Nanobody replacements on a helical face of a bacterial ribosomal protein

The nanobody covers a helical surface of its target, a bacterial ribosomal protein, where aromatic and aliphatic side chains lie among acidic residues and lysines. All structures and binding effects described here are computed, and none is measured.

Target sequence: MRIEDLEVYRIAGGINKCGWDIYTKMKSEYRFGIGQQFIRAIDSIGANIAEGFGRYHYLDSVKFYYNARGSLWESKYWVDLLHERDLIQDEIYKPIIEKLDVLGVKINNFISSIKSRANKDKNSNYSVKIF

Starting nanobody: EVQLVESGGGLVQPGGSLRLSCAASGFTLSEYHQSWVRQAPGKGLEWIGRILRDGSTIYNPSLKSLVTISRDNSKNTLYLQMNSLRAEDTATYYCATFIFNYGGGIPKEYWGQGTTVTVSS

Numbering is sequential along each chain and follows no antibody scheme. At the start, the binder's CDR3 lies against target W73, K76 and Y77. Its CDR1 reaches target D80, its CDR2 meets target residues including E84, Y93 and D101, and its framework covers the patch around target V105. Each round modifies the best design so far, called the reference, and is compared with it.

1. L52N in CDR2 makes computed binding go up sharply. The leucine rests against target Y93, whereas the asparagine hydrogen-bonds to it. Binder R50 also gains a hydrogen bond to Y93 and no longer sits near the like charge of target K76. Binder P61 meets target E98, while binder E109 loses its salt bridge to target K76. A small amide probably suits the tyrosine hydroxyl and lets R50 settle more favorably. This variant becomes the reference.

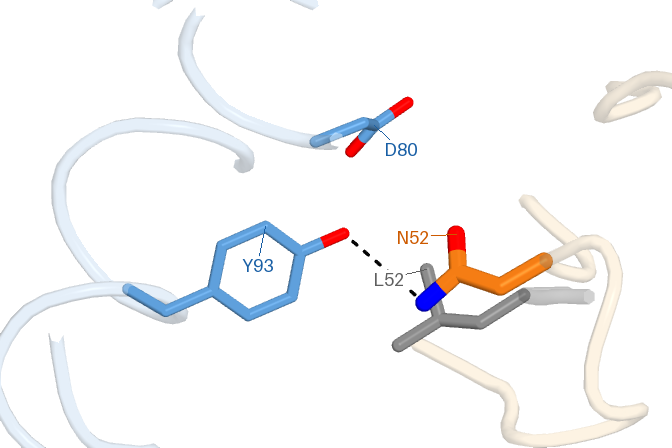
L52N is shown near target D80 and Y93, with the old side chain gray, the new one orange and target residues blue. Throughout, dashed lines are the polar contacts of just the one model drawn; the text counts only contacts that most of the models share.

2. With E31S + N52L, the modelled interface deteriorates greatly. Neither side chain at CDR1 position 31 has a steady partner. Restoring leucine at 52 removes the hydrogen bonds from binder N52 and R50 to target Y93, although binder H33 gains one. R50 also loses a salt bridge to target D80 and returns toward target K76. The resemblance to round 1 in reverse points to position 52.

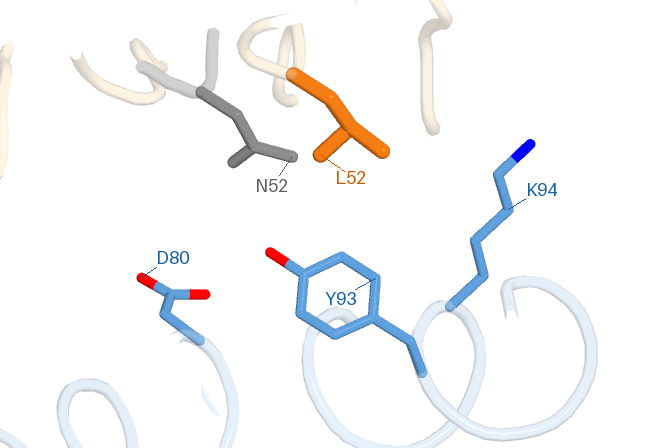
N52L is shown with target D80, Y93 and K94.

3. E109A in CDR3 is expected to hurt badly. The glutamate lies against target W73, while alanine makes no lasting contact and the binder shifts. The longer side chain may help seat the loop against the indole ring.

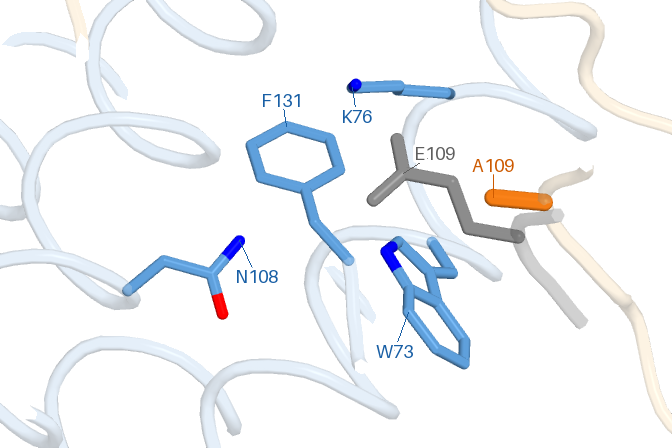
E109A is shown with target W73, K76, N108 and F131.

4. R50G + P107Y sends computed binding far down. In the reference, CDR2 R50 forms salt bridges with target D80 and D101, hydrogen-bonds to Y93 and leans on I97, while CDR3 P107 touches target W73. The variant cannot be placed reliably on the target. Losing the arginine side chain or the proline's rigidity could each be responsible.

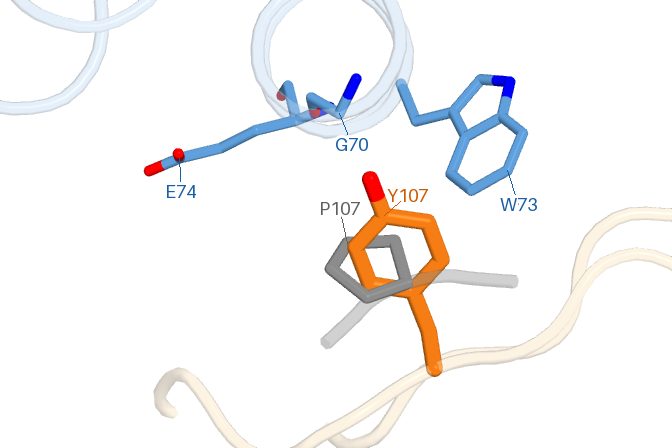
P107Y is overlaid on the reference pose beside target G70, W73 and E74.

5. After R50K + Y59R, both in CDR2, the modelled interface deteriorates markedly. Lysine keeps the contacts with target D80, Y93 and I97 but lacks the salt bridge to target D101. Binder Y59 only grazes target E98, and R59 finds no steady partner. Arginine's broad guanidinium group may span the two aspartates better than lysine's amine, though a cost from Y59R cannot be excluded.

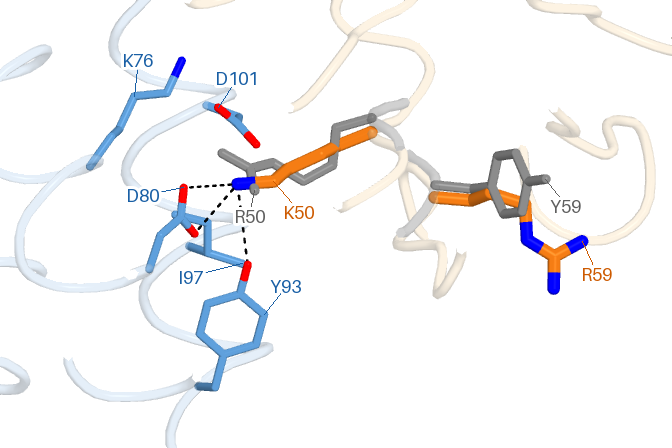
R50K + Y59R is shown with target K76, D80, Y93, I97 and D101.

6. F100Y in CDR3 leaves computed binding about level. Both rings lie against target Y77, and the tyrosine adds a hydrogen bond to the backbone of target W73. That bond may only repay the cost of taking the hydroxyl out of water. The reference keeps F100.

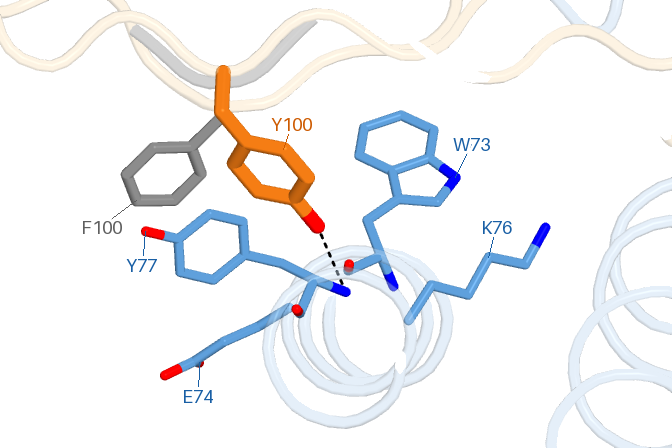
F100Y is shown with target W73, E74, K76 and Y77.

7. E109F is expected to hurt substantially. The glutamate's contact with target W73 gives way to phenylalanine packing against I130 and F131 at the target's C-terminus, and framework V37 parts from target V105. The new hydrophobic contact seems a poor exchange for those on the helices.

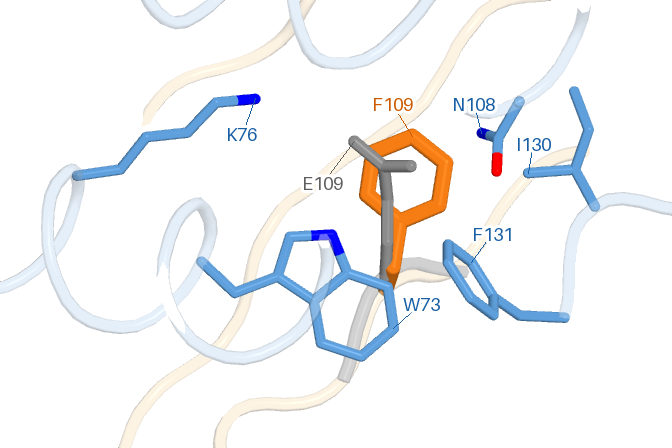
E109F is shown with target W73, K76, N108, I130 and F131.

8. With F98L + K108F in CDR3, the modelled interface improves. L98 keeps the phenylalanine's contact with target W73 and also reaches target K76. F108 packs against W73, which the lysine only brushes. Binder P107 now meets target E74, and binder E109 regains its salt bridge to target K76. The loop appears to fit better around the tryptophan, but neither replacement can take the credit alone. Both enter the reference, joining L52N.

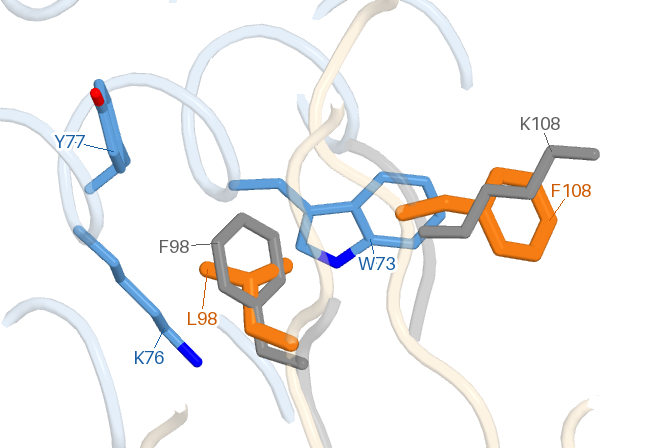
F98L + K108F is shown with target W73, K76 and Y77.

9. D54K + F100Y brings computed binding down. In CDR2, D54 has no steady partner and K54 merely skims target E84, while Y100 stays against target Y77. Binder W47 gains a hydrogen bond to target D101, but binder N52 loses its bond to target Y93. Since F100Y is neutral on the earlier reference, a disturbance of CDR2 by the lysine is the likelier cause.

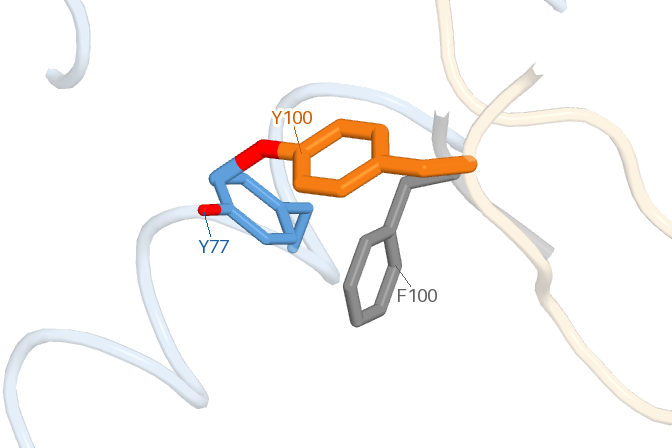
F100Y is shown with target Y77.

10. S56E + N101D, in CDR2 and CDR3, is expected to hurt severely. Neither original residue contacts the target steadily, and the variant has no dependable binding geometry, so contacts do not explain the result. Added negative charge facing an acid-rich surface is one possibility.

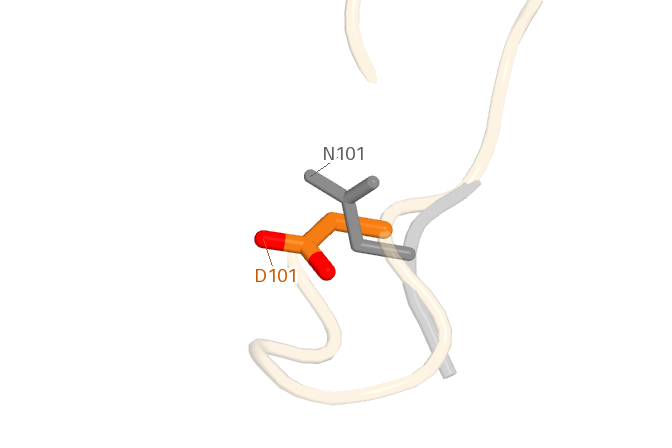
N101D is overlaid on the reference pose, with no target residue near enough to draw.

11. For Y32H + H33V in CDR1, computed binding goes down steeply. Y32 has no lasting target contact, but H33 both touches and hydrogen-bonds to target D80. The variant's placement is uncertain. A valine side chain cannot supply that bond, which may matter, although the change at 32 could also unsettle the loop.

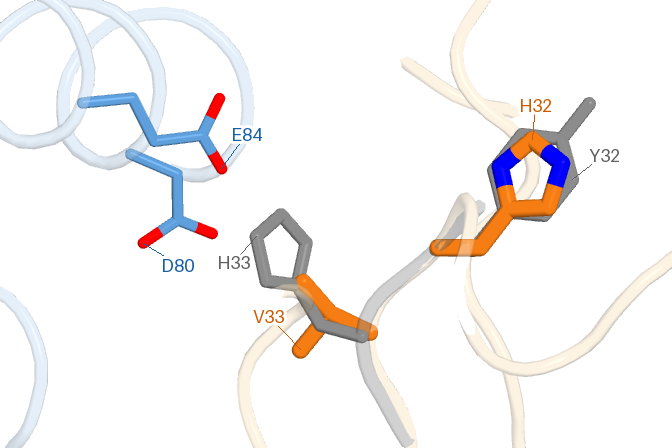
Y32H + H33V is overlaid on the reference pose beside target D80 and E84.

12. N52M + L98V makes the modelled interface deteriorate sharply. Methionine touches target Y93 without the asparagine's hydrogen bond, and binder R50 again loses its own bond to Y93 and approaches target K76. The shorter V98 keeps target W73 but no longer reaches K76. Either loss may contribute, and the CDR2 pattern echoes that of leucine at 52.

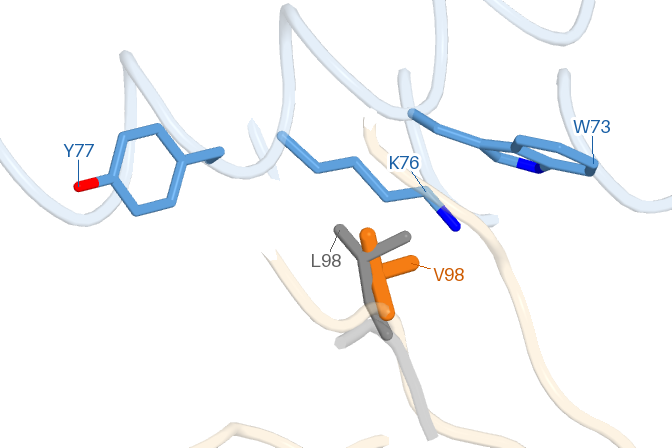
L98V is shown with target W73, K76 and Y77.

13. L98D drives computed binding far down. Aspartate still touches target W73 and forms a salt bridge with target K76, but it also sits near the like charge of target D101. Binder E109 loses its bridge to K76, and binder P107 and F108 separate from target E74 and W73, respectively. A charge here seems to cost more in repulsion and loop packing than its ion pair returns.

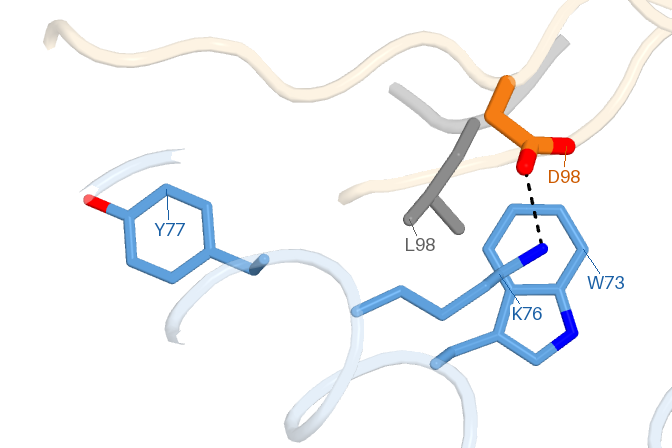
L98D is shown with target W73, K76 and Y77.

14. H33N + F108K is expected neither to help nor to hurt appreciably. Asparagine keeps the hydrogen bond to target D80 without the histidine's packing, and lysine lies against target W73 as the phenylalanine does, presumably through its aliphatic stem. Neither replacement is carried forward.

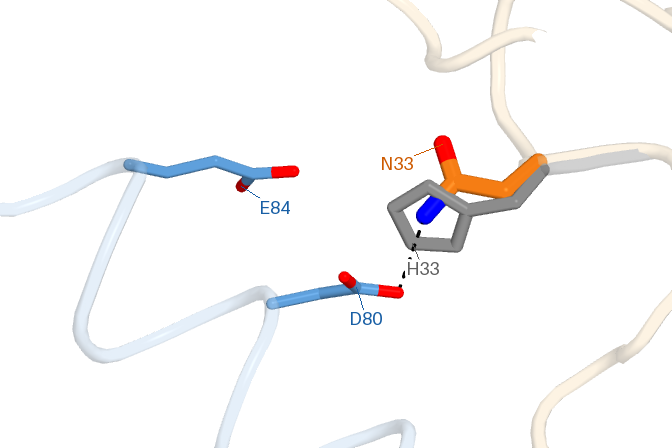
H33N is shown with target D80 and E84.

15. With R53H in CDR2, computed binding goes down by a wide margin. The arginine forms a salt bridge with target E84, whereas the variant yields no trustworthy pose. Histidine is shorter and mostly neutral, so it probably cannot sustain that pairing.

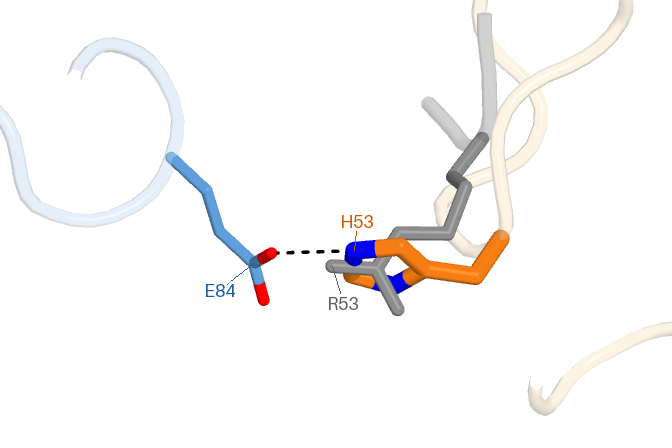
R53H is shown with target E84.

16. H33N alone is expected to hurt greatly. The reference holds H33 against target D80, but this variant cannot be positioned with confidence. It differs from the round 14 variant only in having F108 instead of lysine. The effect of N33 thus appears to depend on CDR3, in a way the contacts do not explain.

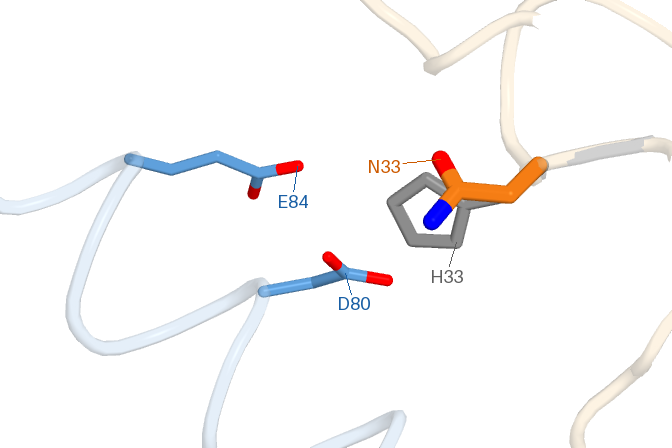
H33N is overlaid on the reference pose beside target D80 and E84.

17. Under N52I + L98I, the modelled interface deteriorates heavily. I52 trades the hydrogen bond to target Y93 for packing, and binder R50 once more gives up its Y93 bond and nears target K76. I98 loses the leucine's contacts with target W73 and K76, while binder F108 leaves W73 and binder E109 loses its salt bridge. Branching near the backbone may fit poorly at 98, but, as in round 12, the change at 52 confounds that reading.

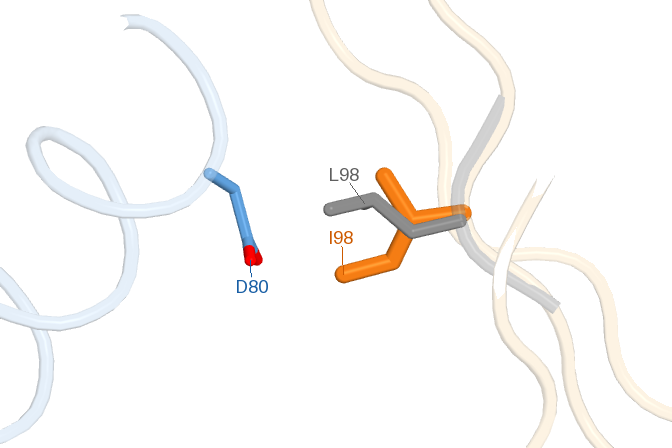
L98I is shown with target D80, with the reference binder overlaid on the variant's pose.

18. P107T takes computed binding far down. The proline sits against target W73 and E74, and no reliable complex emerges with threonine. Proline's ring plausibly provides both a packing surface and a backbone constraint that shapes CDR3, a reading that also fits round 4.

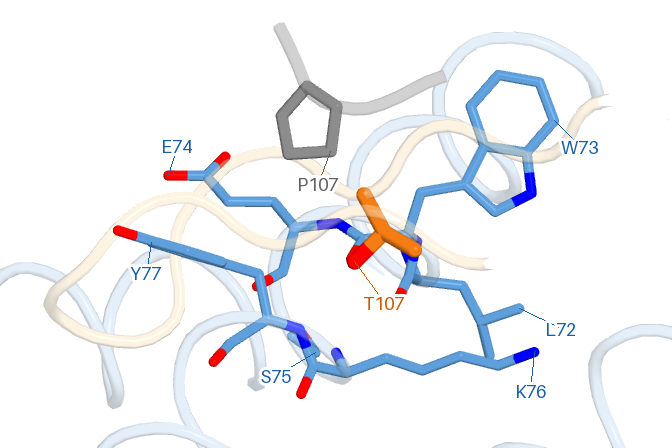
P107T is overlaid on the reference pose beside target residues L72 through Y77.

The best design is the round 8 reference, L52N + F98L + K108F. Its computed binding is far above that of the start, and its interface is predicted with confidence.

Final nanobody: EVQLVESGGGLVQPGGSLRLSCAASGFTLSEYHQSWVRQAPGKGLEWIGRINRDGSTIYNPSLKSLVTISRDNSKNTLYLQMNSLRAEDTATYYCATLIFNYGGGIPFEYWGQGTTVTVSS

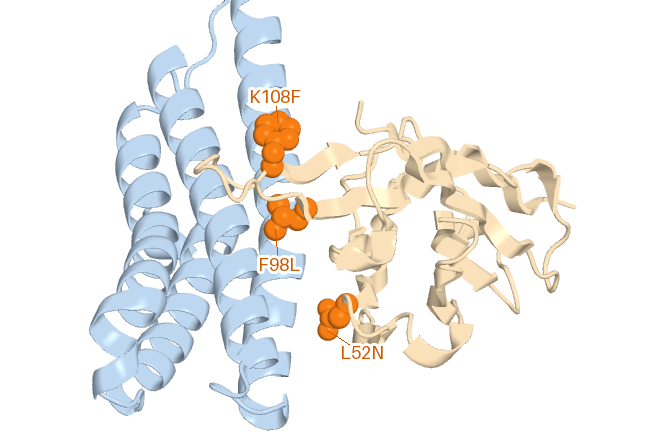
The whole final complex is shown with the target pale blue, the binder pale orange and the side chains of L52N + F98L + K108F as orange spheres.

The predictions favor a binder that meets the target's acidic residues with long cations and hydrogen-bond donors: R50 between target D80 and D101, R53 at target E84, and H33 at target D80. At binder position 52 they favor asparagine, which hydrogen-bonds to target Y93. Around target W73 they favor CDR3 packing from L98, P107 and F108, with E109 touching the ring and pairing with target K76, although lysine serves at 108 when combined with N33. Either phenylalanine or tyrosine at binder position 100 suits target Y77. Framework V37, L45 and W47 supply hydrophobic cover for target V105, though no round varies them.

The predictions argue against hydrophobic side chains at binder position 52, aspartate at 98, alanine or phenylalanine at 109, and giving up P107 or either interface arginine. A new hydrogen bond, salt bridge or aromatic contact is not in itself expected to help, especially when it displaces existing contacts around target W73 or Y93.